A binder for this site on a SnoaL-like domain-containing protein from Burkholderiales has to satisfy two kinds of chemistry at once. Alanine, leucine and valine offer nonpolar surface to cover, but they lie among threonine, asparagine, aspartate and arginine, whose polar groups generally need new partners when water is displaced.

The target sequence was: MARNARAAPGNDMATMTEHHATSTNASRVHAALQDVERRWNAAALTWNADALTALYAPEALFFGGRPGHAVGHAAILGYFASYAGTLRSASMSLVDQTLVELGADTLLAQGHANFRFVLADGRETASALRTTWVLVRRLGVWQILQHHFSPTPEAPPIQ

The starting design, a helical minibinder of 70 residues, was: MDEDLTFLERLRKHFSPDEVEDVLRRLRSIYGEDMFSVLMNGNSPEGRELKRVALRVAFSAARQYRRRQQ

This is the structural model for those sequences.
Amino acid sequence: MARNARAAPGNDMATMTEHHATSTNASRVHAALQDVERRWNAAALTWNADALTALYAPEALFFGGRPGHAVGHAAILGYFASYAGTLRSASMSLVDQTLVELGADTLLAQGHANFRFVLADGRETASALRTTWVLVRRLGVWQILQHHFSPTPEAPPIQ
Amino acid sequence: MDEDLTFLERLRKHFSPDEVEDVLRRLRSIYGEDMFSVLMNGNSPEGRELKRVALRVAFSAARQYRRRQQ
């Protein structure tokens, strides 16, 4: 789309570069990530496996803390339900996230998460994990299309 | 007939008024206002699938509420 406004040279036109600082869109994508973080924490507060699963797109891909690869709601529900009786509650705080806007309704976020867990016996534990999310907006809400978290390796896996 | 009931009528069929209130609050929190509106009023194919998933969330949430605590 050609937006050929002949503008006077100078500071105004430099700031009107049509390819844009994506920084204003970065505010919008940061808000999207924060919203998903908040909703994930709301579902995890009582470790509601169905509520956690509902945050994910029906075709979502998930690598979590179990060895298997969960694809789709049935498998993702099974993943979250597998902690029933073990976890009472969880929360996470996303830190050091780098966001890439892949399209108007699609973003990629990669960084770290600090998880806190309350176990069924009342003990509290914590994990710092690497994370990747791909989020898609559907029906006005951001859903998790891809989620991966894993420990930071202690050594390269070349042994 | 389930297709004749609104989502809210389906909840009221299975849950007490206090449970319905808690379920609706949780669903609004999980889905956000726009998607919640589709859940409550929509008949699109996407809305029907959303209703199936939301009903599973509702039963789970009601069980947690009944254990007193929430």
């Amino acid at each position: 789309m050609a937006r050929n406004a002949r503008a006077a040279p100078g500071n105004d036109m430099a700031t009107m570069t049509e390819h844009h600082a994506t920084s204003t869109n970065a505010s919008r994508v940061h808000a999207a990530l924060q919203d998903v973080e908040r909703r994930w924490n709301a579902a995890a507060l009582t470790w509601n496996a169905d509520a956690l699963t509902a945050l994910y797109a029906p075709e979502a891909l998930f690598f979590g803390g179990r060895p298997g690869h969960a694809v789709g709601h049935a498998a993702i529900l099974g993943y979250f339900a597998s902690y029933a009786g073990t976890l009472r509650s969880a929360s996470m705080s996303l830190v050091d996230q780098t966001l890439v806007e892949l399209g108007a309704d699609t973003l990629l976020a990669q960084g770290h998460a600090n998880f806190r867990f309350v176990l069924a016996d009342g003990r509290e534990t914590a994990s710092a994990l690497r994370t990747t999310w791909v989020l898609v907006r559907r029906l006005g809400v951001w859903q998790i299309l891809q989620h991966h978290f894993s420990p930071t390796p202690e050594a390269p896996p070349i042994q | 007939m389930d297709e004749d009931l609104t989502f809210l009528e389906r909840l009221r069929k299975h849950f007490s008024p206090d449970e319905v209130e808690d379920v609706l609050r949780r669903l609004r929190s999980i889905y956000g206002e726009d998607m919640f509106s589709v859940l409550m009023n929509g008949n699109s194919p996407e809305g029907r699938e959303l209703k199936r998933v939301a009903l599973r969330v509702a039963f789970s949430a009601a069980r947690q509420y009944r254990r007193r605590q929430q």

All structures and effects described here were predicted, and none rests on a measurement. Each step made one or two swaps in the reference, meaning the best binder design up to that point, and was judged against it.

## Step 1: S60Q

Ser60, in binder helix 4, hydrogen-bonded to the target's Asn48 and lay against its Asp50. With glutamine there, predicted affinity fell. The variant could not be placed reliably on the target; the longer side chain may have overshot a partner that serine just reached.

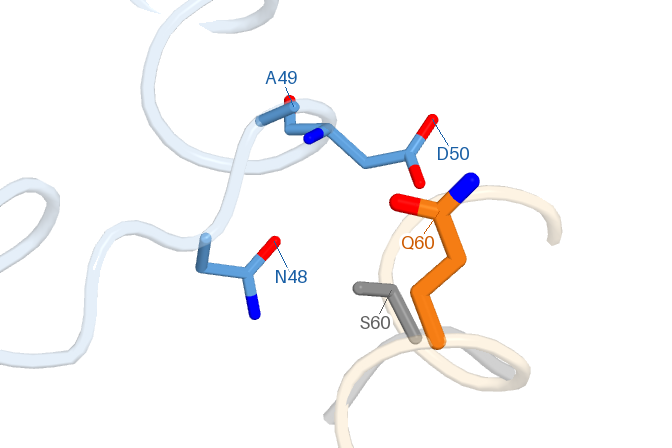
S60Q laid onto the reference pose, with the old side chain gray, the new one orange, and target residues Asn48, Ala49 and Asp50 blue. Only one of the repeated predictions is pictured each time, with dashes for its possible hydrogen bonds; only those that persist from model to model count as bonds in the text.

## Step 2: R26A

Arg26, in binder helix 2, only grazed the target's Thr46. Trimming it to alanine was predicted to be harmful. No dependable pose emerged, and so faint an original contact does not readily explain the loss.

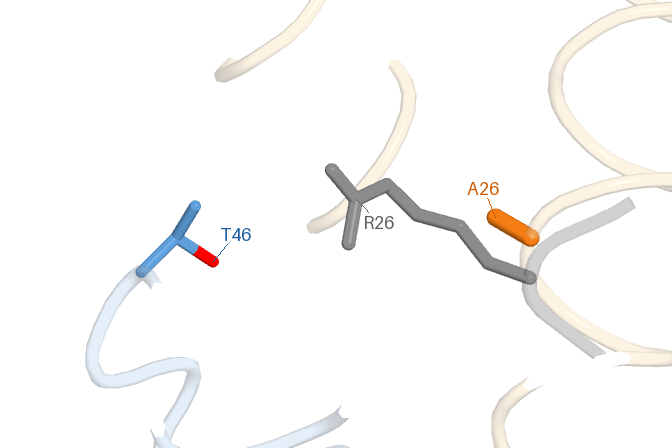
R26A beside target Thr46.

## Step 3: I30K

Lysine replaced Ile30 of helix 2, which rested on target Ala51 and hydrogen-bonded through its backbone to target Arg39. Predicted affinity decreased. The new contacts were uncertain, but a positive charge probably suited neither the alanine surface nor the nearby arginine.

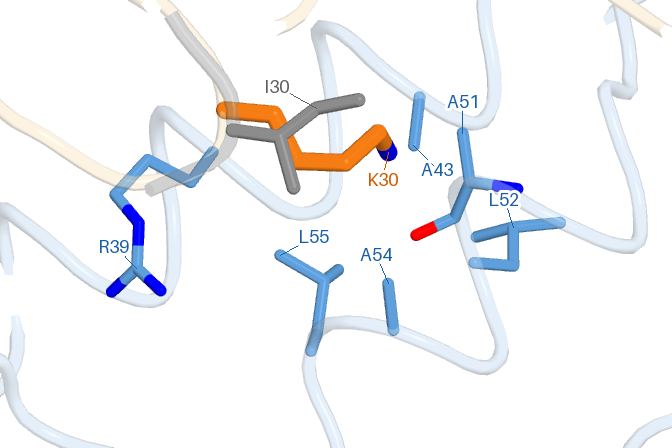
I30K overlaid on the reference pose, near target Arg39, Ala43, Ala51 and Leu55.

## Step 4: V57K

Val57 of helix 4 sat against target Asp50 and Ala51 before this swap to lysine. The modelled interface deteriorated, leaving no trustworthy pose. Although lysine can pair with aspartate, the space here likely called for a compact nonpolar group.

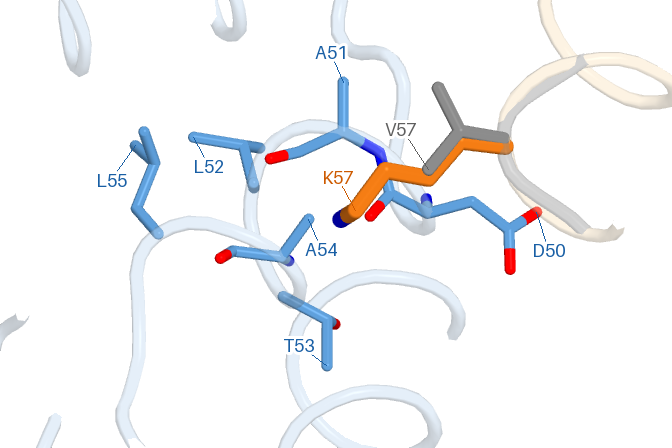
V57K superimposed on the reference pose, with target Asp50, Ala51 and their neighbors.

## Step 5: Q64H

Gln64, farther along helix 4, hydrogen-bonded to the target's Thr46, including its backbone, and to Asn48. Predicted affinity fell when histidine took its place. The binding geometry was unresolved; a shorter, stiffer side chain may have been unable to reproduce the amide's bonds.

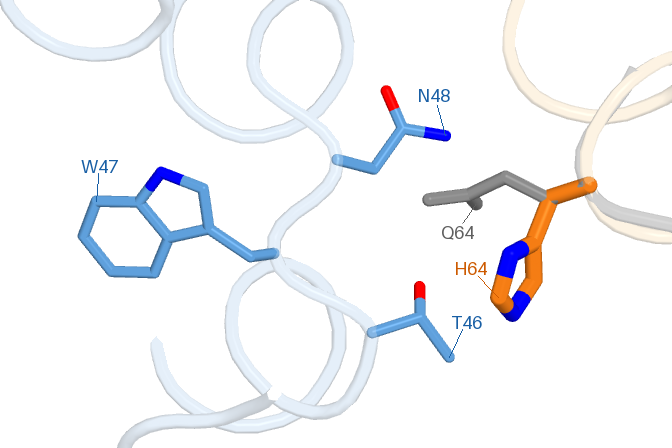
Q64H laid onto the reference pose beside target Thr46, Trp47 and Asn48.

## Step 6: D34I

Asp34 of helix 3, in marginal contact with target Leu139 and Gly140, became isoleucine. The swap was predicted to be harmful. It yielded no reliable complex, and the contacts leave the cause open.

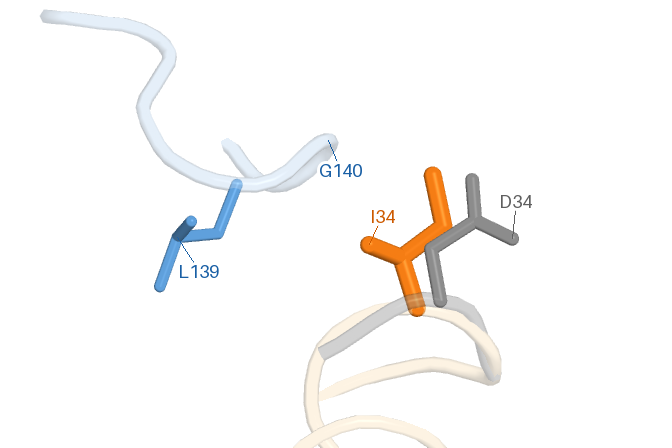
D34I overlaid on the reference pose near target Leu139 and Gly140.

## Step 7: S29L and Y31M

Leucine and methionine entered helix 2 together. Ser29 had brushed target Arg38, Arg39 and Ala42, while Tyr31 had leaned on target Ala54. Predicted affinity decreased, and the starting design remained the reference. Neither new side chain could be located with confidence. Added bulk at position 29 or loss of the ring at 31 could have been responsible.

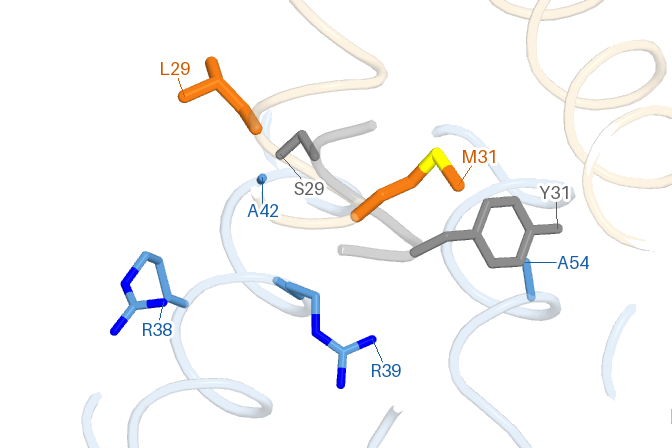
S29L and Y31M with target Arg38, Arg39, Ala42 and Ala54.

## Step 8: S29A

Ser29, with its light contacts to target Arg38, Arg39 and Ala42, was next changed alone to alanine. Predicted affinity rose sharply, and the variant became the reference. Ala29 merely skimmed target Arg39 and Ala42, so new contacts did not account for the gain. Alanine favors helices and has no hydroxyl to strip of water, either of which may have helped.

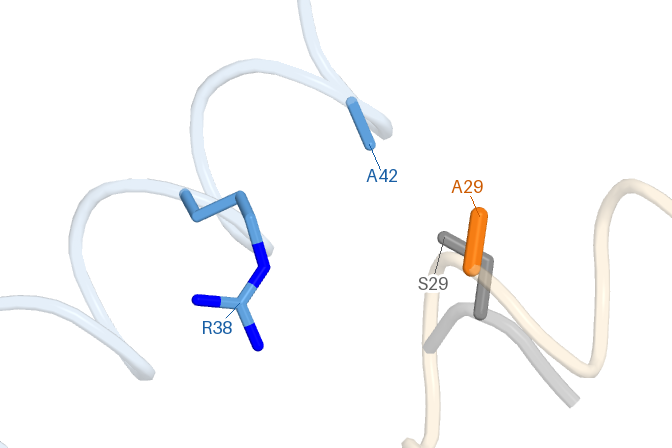
S29A next to target Arg38 and Ala42.

## Step 9: Q64K

Lysine replaced the binder's Gln64, which in this reference hydrogen-bonded to target Thr46 and rested against target Asn48. The modelled interface deteriorated severely, and no credible pose was found. Lysine's side chain can donate hydrogen bonds but cannot accept them, which perhaps mattered in this version of the binder.

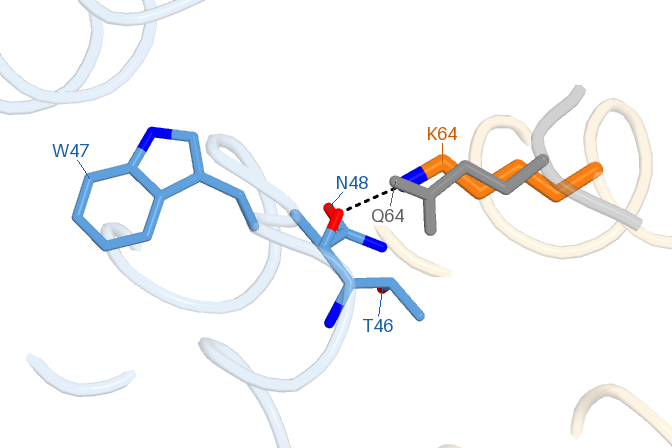
Q64K beside target Thr46, Trp47 and Asn48.

## Step 10: A61L

Ala61 of helix 4 scarcely reached the target's Asn48. Swapping it for leucine greatly increased predicted affinity, and the change was carried forward.

Leu61 packed against that asparagine, plausibly filling space that alanine had left open. The binder's Arg26 and Gln64 both settled against target Thr46, with Arg26 gaining a hydrogen bond there. Some packing on target Ala51, Ala54 and Leu139 was lost, which suggests that the closer fit at the target's Thr46–Asn48 loop was worth more.

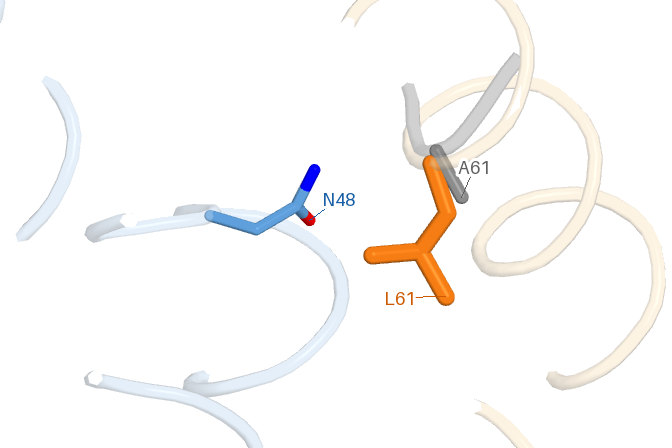
A61L with target Asn48.

## Step 11: Y31F

The binder's Tyr31, now only lightly touching target Arg39 and Ala54, lost its hydroxyl in a swap to phenylalanine. This was predicted to be harmless, though the reference was kept. Phe31 made the same faint contacts, so the hydroxyl appeared dispensable. Nearby, binder Ile30 gained packing on target Ala51 but lost its backbone bond to target Arg39.

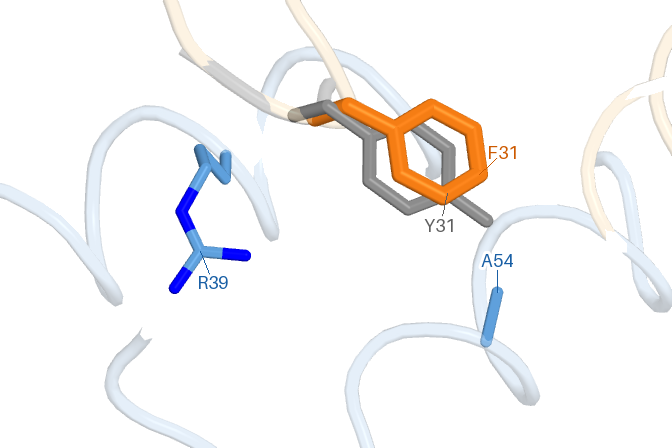
Y31F near target Arg39 and Ala54.

## Step 12: Q64R

Arginine was substituted for the binder's Gln64, then hydrogen-bonded to both Thr46 and Asn48 of the target. Predicted affinity fell steeply. The model gave no settled arrangement, but the large, charged guanidinium group probably fitted this loop less well than a neutral amide.

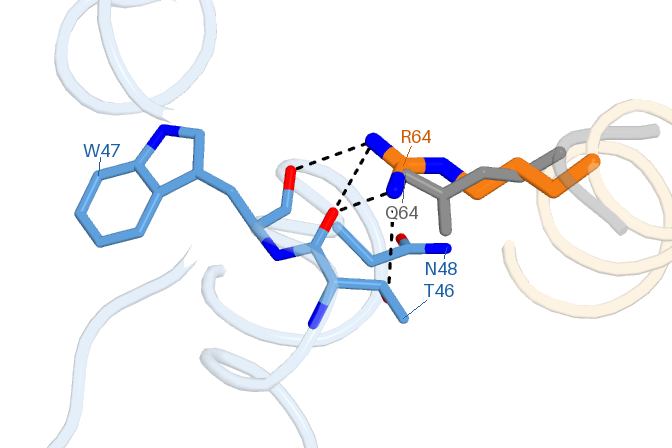
Q64R alongside target Thr46, Trp47 and Asn48.

## Step 13: A29Y

The binder's Ala29, at the fringe of target Arg39 and Ala42, was enlarged to tyrosine. A large decrease in predicted affinity followed. Tyr29 lay on target Ala42 and made a backbone hydrogen bond to target Arg38. However, binder Arg26 lost its bond to the backbone of target Ala42, and binder Ile30 its bond to target Arg39. The ring seems to have gained contacts by displacing helix 2.

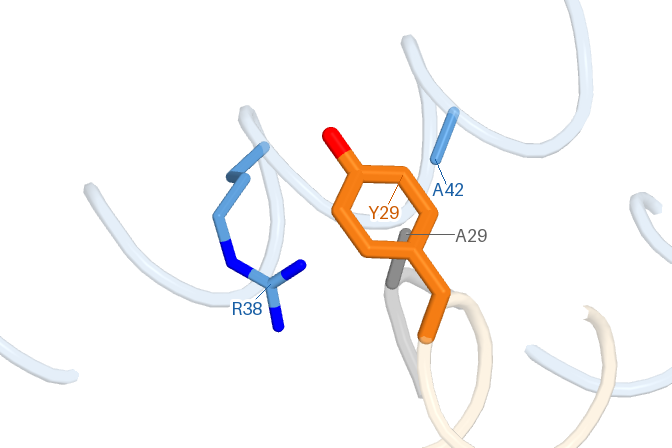
A29Y beside target Arg38 and Ala42.

## Step 14: R26T and L61N

Threonine replaced binder Arg26, which hydrogen-bonded to target Ala42 and Thr46, and asparagine replaced binder Leu61, which covered target Asn48. The pair was predicted to be very harmful. Thr26 made no lasting contact with the target, and Asn61 hardly met Asn48, which also lost its hydrogen bonds to binder Ser60 and Gln64. Shorter reach and weaker nonpolar packing were both plausible causes, and their shares could not be separated.

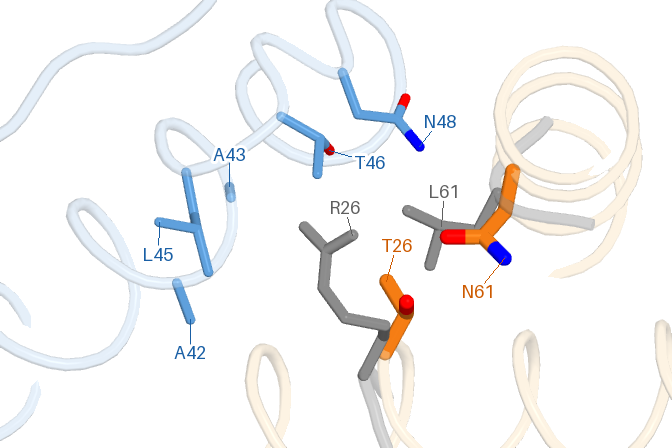
R26T and L61N with target Ala42, Thr46, Asn48 and nearby residues.

## Step 15: M35G and Q64K

Met35 of helix 3, resting on target Val141, became glycine, while binder Gln64, bonded to target Thr46 and Asn48, became lysine. Predicted affinity was essentially unchanged, and the reference stood.

Lys64 kept a hydrogen bond to the backbone of target Thr46 and lay against target Asn48, although binder Arg26 lost its hydrogen bonds to the target. Lysine alone had been very costly in step 9. Leu61, acquired since then, or the accompanying Gly35 may have compensated.

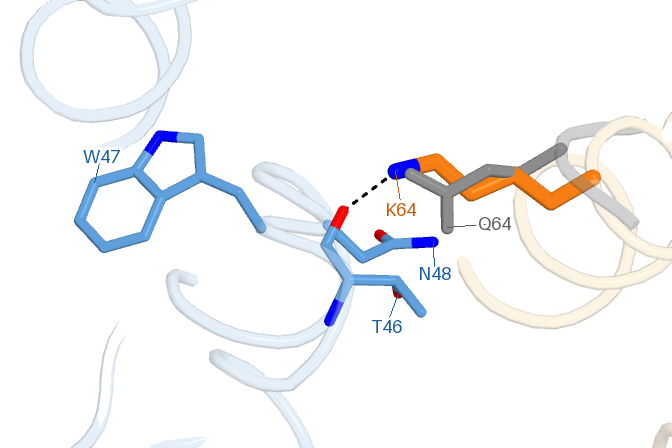
The Q64K swap of this pair, with target Thr46, Trp47 and Asn48.

## Step 16: M35G and L50M

The same glycine swap, removing Met35 from target Val141, was combined with methionine in place of Leu50, a helix 4 residue that just reached target Gln143. The modelled interface improved, and both swaps entered the reference.

Gly35 had little contact with target Val141, while Met50 lightly touched target Leu139, Val141 and Gln143. Binder Val38 and Glu46 came to rest on target Leu139, and binder Ile30 on target Ala51, at the expense of packing on target Thr46. Less bulk at position 35 and a flexible chain at 50 may have let the helices sit closer, but neither swap was tested alone.

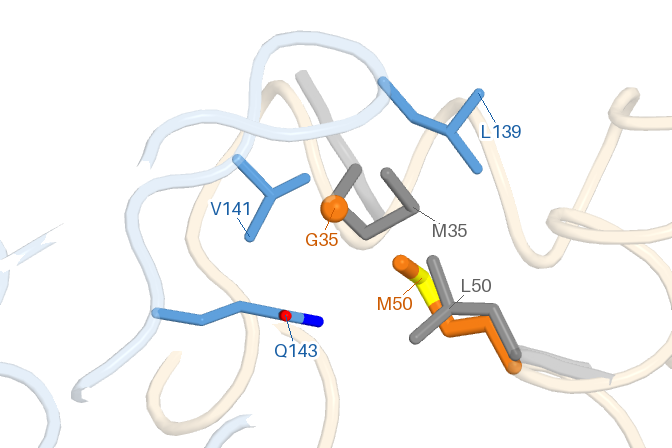
L50M and M35G near target Leu139, Val141 and Gln143.

## Step 17: R26L and S60W

Leucine replaced binder Arg26, hydrogen-bonded to target Ala42 and Thr46, and tryptophan replaced binder Ser60, hydrogen-bonded to target Asn48 and Asp50. Predicted affinity decreased markedly. Leu26 made only glancing contacts, and Trp60 spread over target Thr46, Trp47 and Asn48. Binder Leu61 lost its packing on that loop and binder Gln64 its bonds to target Thr46. The indole probably crowded them out, though losing the arginine may also have contributed.

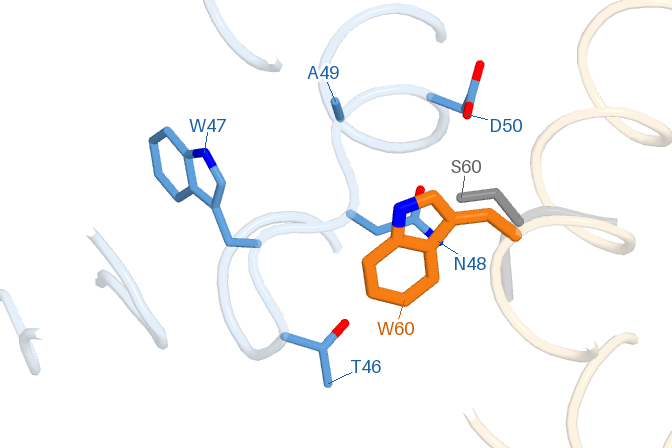
The S60W swap of this pair, with target residues Thr46 through Asp50.

## Step 18: G35I

The binder's Gly35, barely within reach of target Val141, was changed to isoleucine. Predicted affinity fell. Ile35 did pack against the valine, and packing on target Thr46 returned, but the contacts gained in step 16 with target Ala51 and Leu139 disappeared. This reversal suggests that bulk at position 35 shifted the binder into a less favorable seat.

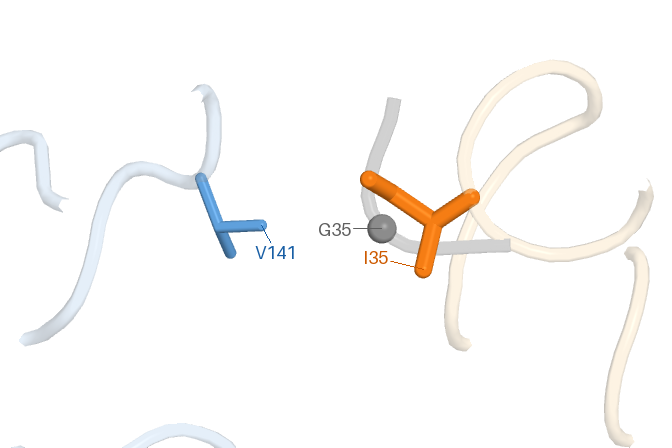
G35I next to target Val141.

## Step 19: D34A

Alanine replaced the binder's Asp34, which skirted target Gly140 and Val141. Predicted affinity held steady, and the swap was not adopted. Ala34 kept the same slight contacts. The carboxylate thus seemed unnecessary here, and the loss in step 6 may have reflected isoleucine's branched bulk.

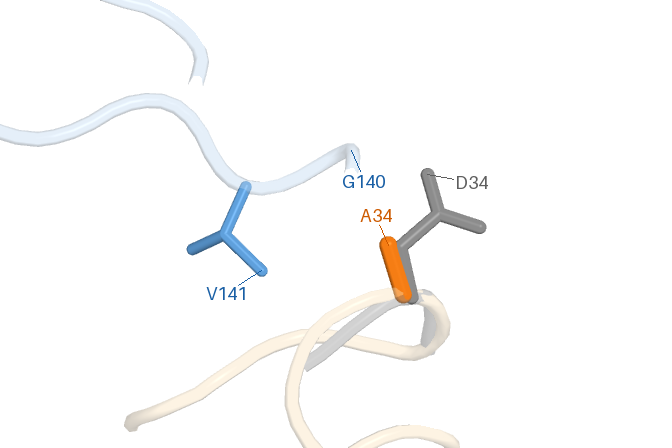
D34A beside target Gly140 and Val141.

## The resulting design and what the predictions favor

The best design overall came from step 16. It carried S29A, M35G, L50M and A61L, had a confidently modelled interface, and far exceeded the start in predicted affinity.

Its sequence was: MDEDLTFLERLRKHFSPDEVEDVLRRLRAIYGEDGFSVLMNGNSPEGREMKRVALRVAFSLARQYRRRQQ

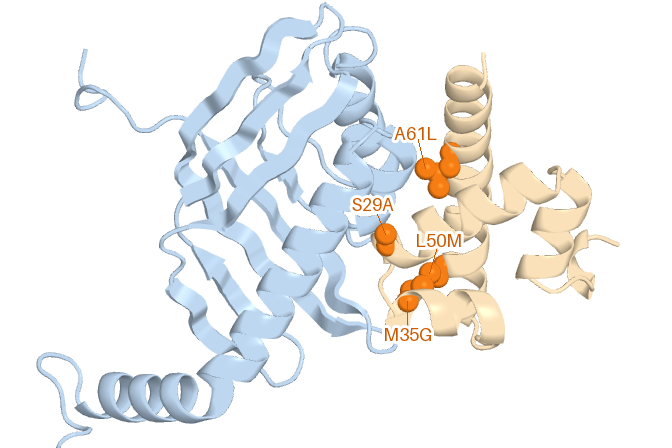
The whole final complex, with the target pale blue, the binder pale orange, and side chains that differ from the start as orange spheres.

The predictions favor a binder that closely matches the target's polar stretch from Thr46 to Asp50. On binder helix 4, that means a small hydrogen-bonding serine at 60, leucine at 61 to cover target Asn48, and glutamine at 64, where lysine was tolerated in only one combination. Binder Arg26 adds long-reaching hydrogen bonds to target Ala42 and Thr46. Binder Arg56 forms a modelled salt bridge with target Asp50, although it was never varied.

Beside this network, the binder's nonpolar Ile30, Val53 and Val57 cover the target's helical alanines, while its Val38 and Glu46 meet target Leu139. Small residues are favored at the edges of the binder's interface: alanine at 29 and, alongside Met50, glycine at 35. The predictions argue against lysine at binder positions 30 and 57, shortening Arg26, histidine or arginine at 64, and bulky side chains at 29, 34, 35 or 60. At this site, a larger residue could gain contacts of its own while costing its neighbors theirs.